User: The target is a PemK-like protein from Eubacteriales: MIGKIYWVIFKYYDNVKHSMSFKKRPVLIIGEADRKDYVVLPISRVTRKEHLDMRYDFEMQGKDYPALLLKATSYVRTHKQTVVNIGELAECIADFREEYPEAYISVMALVEEFQKELINKAF

The starting binder is a nanobody: QLQLVESGGGLVQAGGSMRLSCAASGSIDVYFAGWHRQAPGKQRELVAAISGGVTYSDDSVKGRFTISRDNTKNTVYLQMNSLKVEDTAVYYCARGKYGQPGTMRYWGQGTQVTVSS

Here is the predicted structure of the unmutated complex.
């Protein structure tokens, strides 16, 4: 599972429908946090450019990543690690680490850099 | 402009070891480095890469080849152990700011590694 991009299902209350609804978001799986829990990086299309982090948002243009079938320029948000349970994972989109190993280690280097800054600032 | 000089290749017996070097000169920061190889009649393939403290090795060389970097010399190394005849190829160093597709890369001229049985 590590190095693969999956759809993650998020539940939310829809105030218009007055019921629970679901949306899918792509994530890159980078590790295990616990049994059946995975550490992931969100992948997002950014519609407001002021929300981009110039250092930690890893840009992916569709022309450069044909195996990912991107509909628009997308970003791996390397500073926004989160944990998801295996039950929240839907279908696999691609094996990012296999298809783009150089990009994968570049993403992981940004994760490493962010974690070093987090640790340094905690002291 | 970045200039790359590869060295360390040559002839070695199967089971032997060899270290390739890729020294960079120029004014451009290069966080990413990769070693590629091309055997006769085959396409160039990624062997190992390094970005920051993170490394990658292809399954065909995992456990045998180690990529490392000395930032004080702006040099990247490929330590090759337990060499096999199928490791025979021209080895190319690639350097850049990032490893993602679509970014500028600088390539060395290549160094021949020949593994004899």
């Amino acid at each position: 599972m590590i190095g693969k991009i999956y759809w993650v299902i998020f539940k939310y209350y829809d105030n218009v429908k007055h019921s629970m609804s679901f949306k899918k978001r792509p994530v890159l799986i980078i590790g295990e946090a616990d049994r059946k829990d995975y550490v992931v990086l969100p992948i997002s299309r950014v519609t407001r450019k002021e929300h981009l982090d110039m250092r930690y948002d890893f840009e992916m243009q569709g022309k450069d990543y044909p195996a990912l079938l991107l509909k628009a320029t997308s970003y791996v948000r390397t500073h926004k690690q989160t944990v998801v349970n295996i039950g929240e994972l839907a279908e696999c989109i691609a094996d990012f680490r296999e298809e783009y190993p150089e990009a994968y280690i570049s993403v992981m280097a940004l994760v490493e850099e962010f974690q070093k800054e987090l640790i340094n600032k905690a002291f | 402009q970045l200039q790359l000089v590869e060295s360390g290749g040559g002839l070695v017996q199967a089971g032997g070891s060899m270290r390739l070097s890729c020294a960079a000169s120029g004014s451009i920061d290069v966080y990413f480095a990769g070693w590629h190889r091309q055997a006769p009649g085959k396409q160039r393939e990624l062997v190992a890469a390094i970005s920051g403290g993170v490394t990658y090795s292809d399954d065909s060389v995992k456990g045998r080849f180690t990529i490392s970097r000395d930032n004080t010399k702006n040099t990247v190394y490929l330590q090759m152990n337990s060499l096999k005849v199928e490791d025979t190829a021209v080895y190319y160093c690639a350097r850049g700011k990032y490893g993602q597709p679509g970014t500028m890369r600088y390539w060395g001229q290549g160094t021949q590694v020949t593994v004899s049985s």

Where does it sit?

Reply: Mainly along a target helix bearing Glu102, Ile105, Ser106, Ala109 and Glu112, with CDR3 reaching target Phe58, Asp64 and Tyr65. All structures and binding outcomes here are computed, not measured. Numbering is sequential along each chain, and the template is the best design so far.

User: The first design changes Val30 to Arg and Phe32 to Leu in CDR1, and Tyr98 to Ile and Gly99 to Arg in CDR3. What happens?

Reply: On the target, Val30 holds nothing steadily, Phe32 meets Glu102 and Ile105, Tyr98 grazes Ser106, and Gly99's backbone hydrogen-bonds to Ser106. The set is predicted to improve binding greatly and becomes the template. In a shifted pose, Arg30 reaches target Arg55 and Glu113, Leu32 keeps the old contacts, and Ile98 covers target Ser106, Ala109 and Leu110. Arg99 hydrogen-bonds to the target backbone at Met54, Asp57 and Glu59. The broader footprint probably helps, though no edit is isolated.

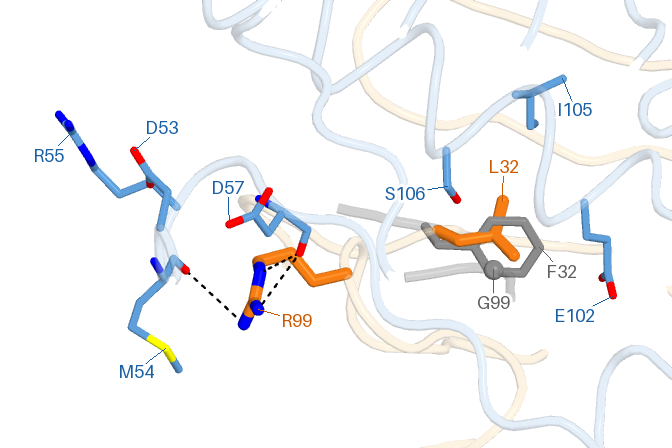
Gly99 to Arg and Phe32 to Leu, old side chains gray and new orange, with target Met54, Asp57 and Ile105 in blue. In every panel, a dashed line is a polar contact in that particular model; some don't hold up in repeat predictions, and the text doesn't count them.

User: And Ser51 to Asp in CDR2, with Arg99 to Ile?

Reply: Ser51 rests on target Ile105, while Arg99 bonds to the target backbone. The calculation strongly disfavors the pair. No reliable pose emerges, but a charge beside Ile105 may be costly, and isoleucine's side chain cannot hydrogen-bond.

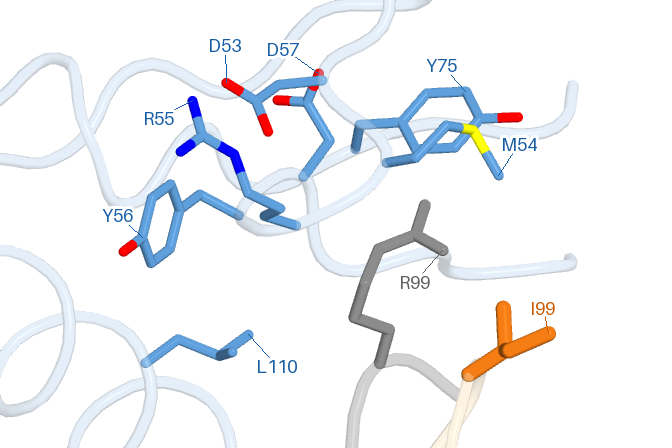
Arg99 to Ile, overlaid on the template's pose near target Met54 and Asp57.

User: Gly52 to Asp, Gly53 to Glu, Ile98 to Asn and Gly102 to Tyr?

Reply: Gly52 and Gly53 lie by target Glu112, Ile98 covers the helix, and Gly102 grazes target Asp64. This is predicted to be very damaging. The placement is uncertain; the added acids may repel this acidic surface.

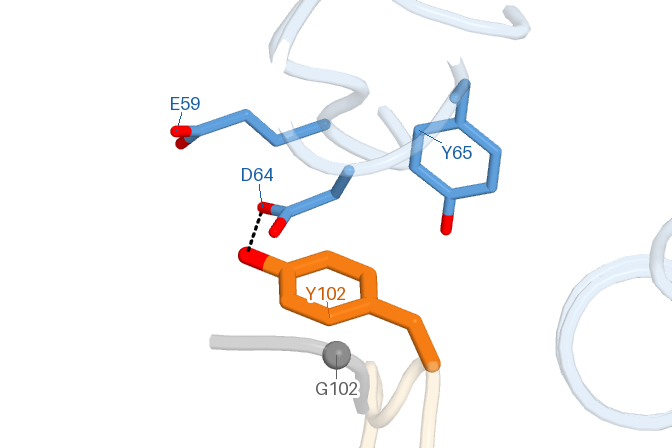
Gly102 to Tyr near target Glu59, Asp64 and Tyr65.

User: What about Gly52 to Arg, Ile98 to Asn, Arg99 to Leu and Gly102 to Asn?

Reply: Both glycines only skim the target, whereas Ile98 and Arg99 converge on its Leu110. The design is computed to be highly unfavorable. The pose moves, and although Arg52 pairs with target Glu113 and Asn102 with target Asp64, positions 98 and 99 disengage, which likely outweighs those gains.

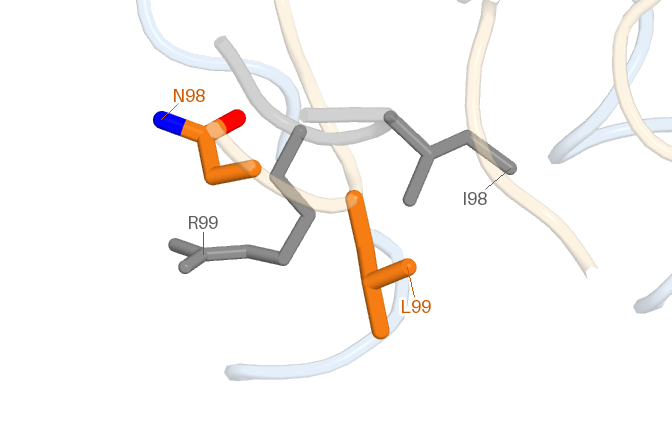
Arg99 to Leu and Ile98 to Asn, with the old binder overlaid on the new pose.

User: Arg30 to Lys with Ser51 to Pro?

Reply: Arg30 holds target Arg55 and Glu113, and Ser51 touches target Ile105. These edits are predicted to impair binding severely. There is no dependable pose to interpret, though proline could distort CDR2.

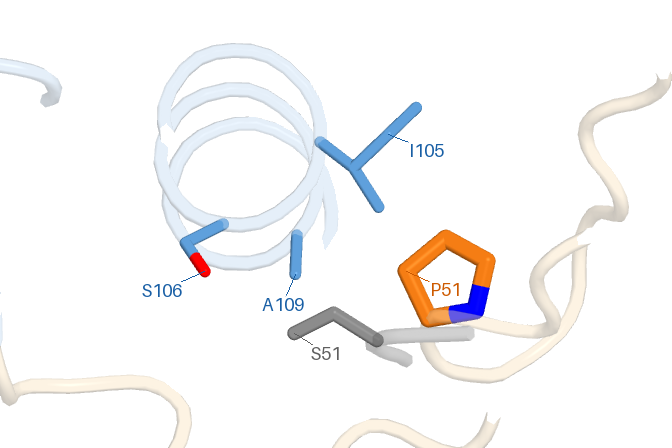
Ser51 to Pro near target Ile105, Ser106 and Ala109.

User: Ser51 to Ala, Gly53 to Ser, Val54 to Ser and Gln100 to Arg?

Reply: Ser51 and Val54 share target Ile105, Gly53's backbone bonds to target Glu112, and Gln100 meets target Glu59. The combination is predicted to be advantageous and becomes the template. Ser53 adds a side-chain hydrogen bond to Glu112, a plausible contributor. Ala51 and Ser54 stay on Ile105, and Arg100 places a positive charge beside Glu59.

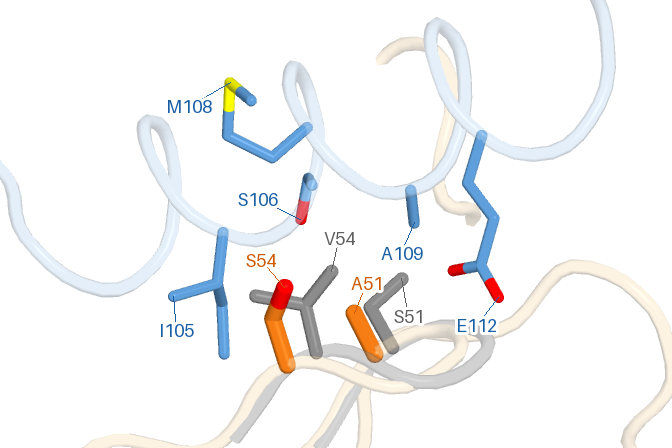
Val54 to Ser and Ser51 to Ala near target Ile105, Met108 and Ala109.

User: Leu32 to Lys, Ile50 to Val, Arg99 to Gly and Arg105 to Leu?

Reply: Leu32 and Arg105 contact target Glu102, Ile50 brushes target Ile105, and Arg99 grips the target backbone. The result is strongly disfavored by the calculation. Lys32 gains a salt bridge to Glu102 as position 105 loses one, and Gly99 gives up the hydrogen bonds. Binder residues 100 and 101 also lose contacts, suggesting a loosened CDR3.

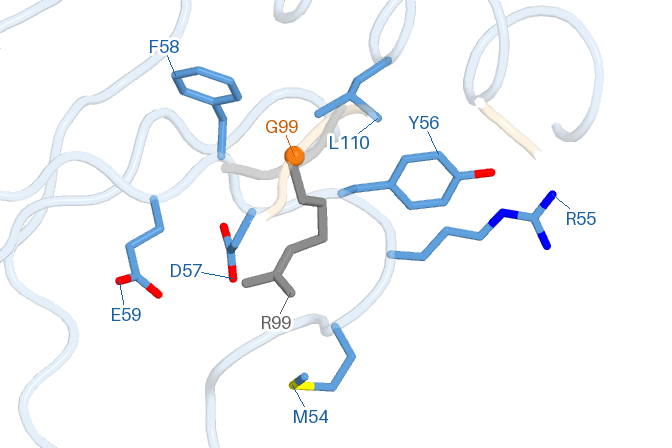
Arg99 to Gly near target Met54, Asp57 and Glu59.

User: Leu32 to Pro, Ser54 to Ile, Ile98 to Leu and Arg99 to Lys?

Reply: The first three line the target helix, and Arg99 bonds to target Met54, Asp57 and Glu59. Together they are predicted to impair binding greatly. Ile54 reaches target Met108, but binder positions 30, 32, 98 and 99 lose contacts. Proline may deform CDR1 and unsettle its neighbors.

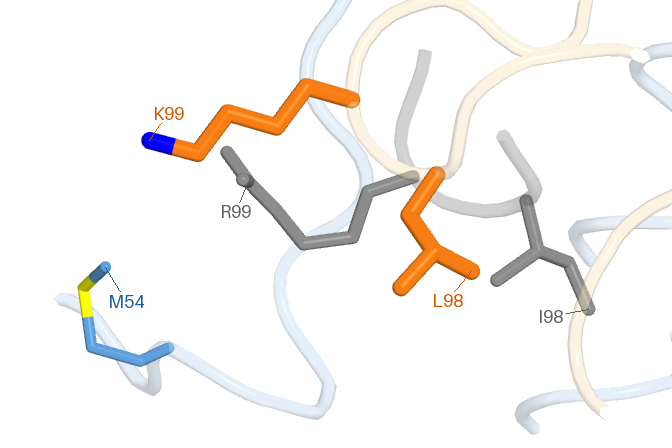
Arg99 to Lys and Ile98 to Leu near target Met54, with the old binder overlaid on the new pose.

User: Lys97 to Asp and Gly102 to Ala?

Reply: Lys97 has no stable target partner, and Gly102 skims target Asp64 and Tyr65. This pair is computed to be favorable and joins the template. Ala102 now nestles against both, and framework His36 regains a hydrogen bond to target Glu102. The methyl may fill a gap; Asp97 makes no steady contact, so any contribution is probably indirect.

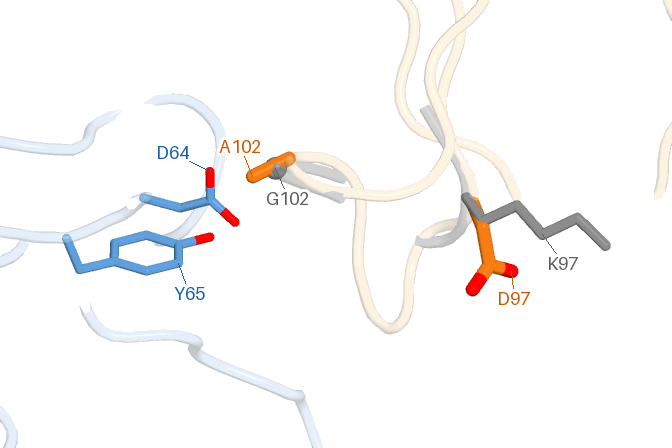
Gly102 to Ala and Lys97 to Asp, with target Asp64 and Tyr65.

User: Arg30 to Ser, Ser54 to Ile, Arg99 to Lys and Met104 to Lys?

Reply: On the target, Arg30 holds Arg55 and Glu113, Ser54 touches Ile105, Arg99 bonds to the backbone, and Met104 has no steady partner. The edits are predicted to be tolerated without gain, so the template stays. Ser30 loses contact, but Lys99 keeps the bonds to target Met54 and Glu59, and Ile54 adds target Met108, perhaps compensating.

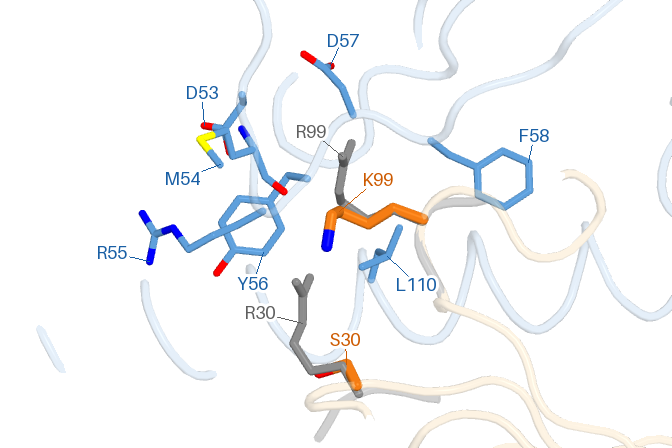
Arg99 to Lys and Arg30 to Ser near target Met54, Arg55 and Leu110.

User: Ser53 to Lys and Ile98 to Val?

Reply: Ser53 bonds to target Glu112; Ile98 spans target Ser106, Ala109 and Leu110. The calculation disfavors this design. Lys53 forms a salt bridge with Glu112 but approaches target Lys116, and the shorter Val98 misses Ala109. Repulsion or thinner packing could be responsible.

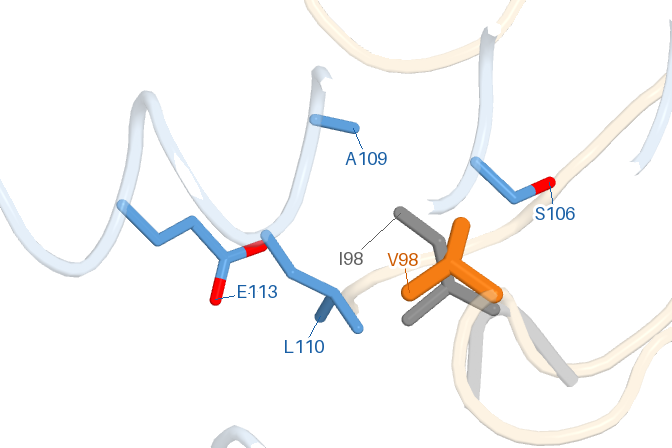
Ile98 to Val near target Ser106, Ala109 and Leu110.

User: Ser54 to Ile, Thr55 to Tyr, Tyr56 to Asn and Arg99 to Asn?

Reply: The three CDR2 residues border target Ile105, and Arg99 holds the target backbone. Predicted binding is about the same, and the template is kept. Asn99 bonds to that backbone at Arg55, Asp57 and Glu59, so a neutral side chain can apparently serve. Ile54 spreads along the helix, possibly offsetting the lost Tyr56 ring.

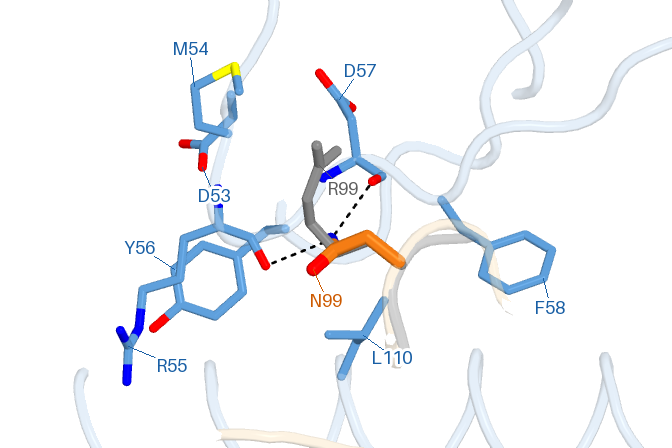
Arg99 to Asn near target Arg55, Asp57 and Leu110.

User: Ser53 to Thr, Tyr56 to Phe, Arg99 to Asp and Arg105 to Leu?

Reply: Their target partners are, in order, Glu112, Pro101 with Ile105, the backbone around Asp57, and Glu102. The set is computed to be unfavorable. Thr53 retains its bonds, but Phe56 leaves Ile105, Asp99 keeps only its main-chain bond to target Glu59 and packing on Leu110, and Leu105 forfeits a salt bridge. Lost polar pairing is a likely cause.

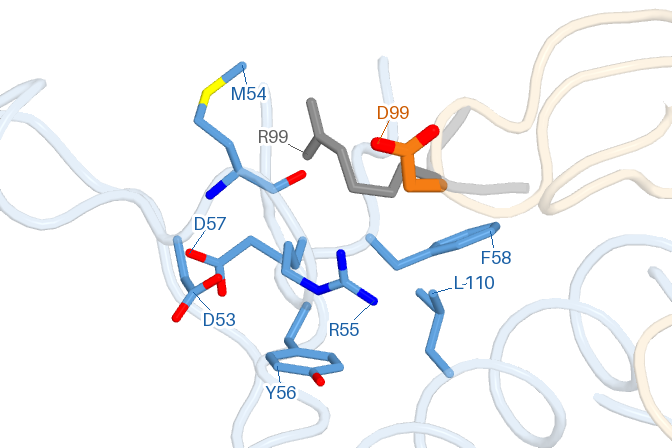
Arg99 to Asp near target Met54, Asp57 and Leu110.

User: Leu32 to Arg and Pro101 to Thr?

Reply: Leu32 lies against target Glu102 and Ile105, and binder Pro101 against target Phe58. This is predicted to be damaging. Arg32 bonds to target Glu102 and Ser106 but leaves Ile105, while Thr101 trades Phe58 for target Tyr65. The polar gains seem not to repay the lost hydrophobic packing.

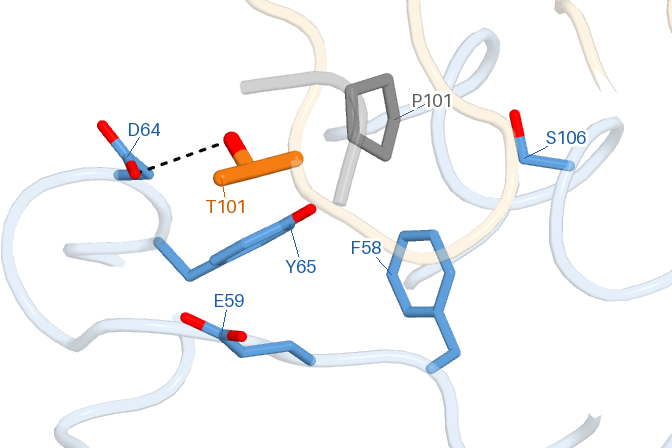
Pro101 to Thr near target Phe58 and Tyr65.

User: Ala102 to Lys and Thr103 to Ser?

Reply: Ala102 sits on target Asp64 and Tyr65; Thr103 grazes target Glu59, Gln61 and Asp64. The pair is computed to be neutral, leaving the template unchanged. Lys102 keeps both contacts and adds target Tyr100, while Ser103 stays peripheral, suggesting room at this edge.

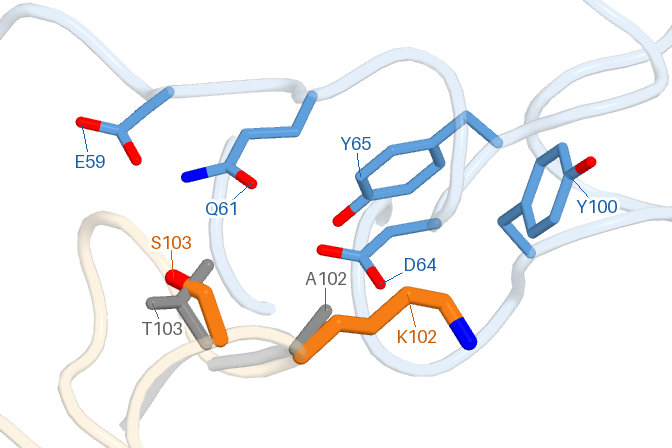
Ala102 to Lys and Thr103 to Ser near target Asp64, Tyr65 and Tyr100.

User: Arg30 to Asn, Ser54 to Lys, Tyr56 to Asn and Ile98 to Leu?

Reply: Arg30 links target Arg55 and Glu113, and the others line the helix. The edits are predicted to impair binding sharply. Asn30 holds only Glu113 and Asn56 nearly loses contact, while Lys54 and Leu98 keep their positions' partners. Losses at 30 and 56 are tolerated in separate designs, so the contacts do not fully explain this drop.

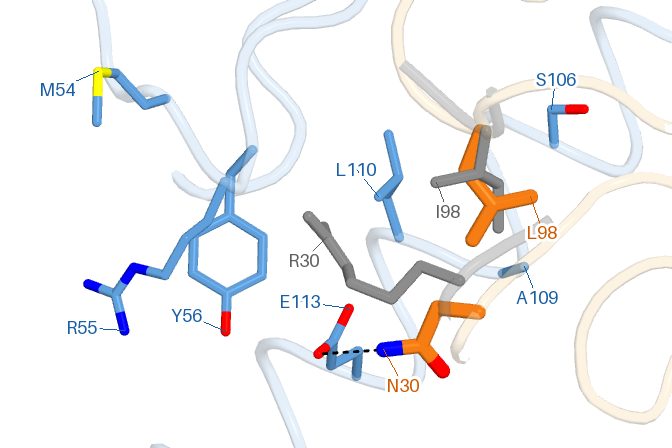
Ile98 to Leu and Arg30 to Asn near target Arg55, Leu110 and Glu113.

User: Which design is best overall?

Reply: The template that adds Asp97 and Ala102, predicted to bind far better than the start, with a confidently modelled interface: QLQLVESGGGLVQAGGSMRLSCAASGSIDRYLAGWHRQAPGKQRELVAAIAGSSTYSDDSVKGRFTISRDNTKNTVYLQMNSLKVEDTAVYYCARGDIRRPATMRYWGQGTQVTVSS

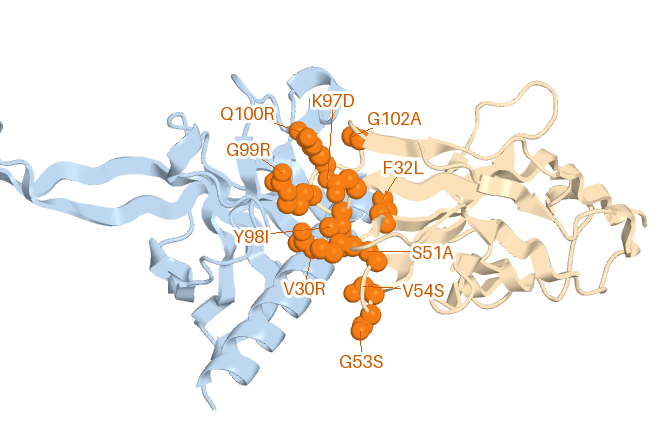
The final complex, target pale blue and binder pale orange, with side chains changed from the start as orange spheres.

User: What does this target want from a binder?

Reply: Since edits come in groups, individual roles are inferred. The predictions favor hydrophobic cover on the target helix from binder Leu32, Ala51, Tyr56 and Ile98, with binder Pro101 on target Phe58. At binder position 99 they favor a side chain donating hydrogen bonds to the target backbone: arginine, or lysine or asparagine in designs that also carry Ile54. They also favor polar partners for the target's acids: His36 and Arg105 for Glu102, Ser53 for Glu112, Arg100 for Glu59, and the replaceable Arg30 for Glu113. Alanine or lysine fits binder position 102. They disfavor designs that detach binder residues 98 and 99, put proline at 32 or 51, charge position 32, or add acids to CDR2.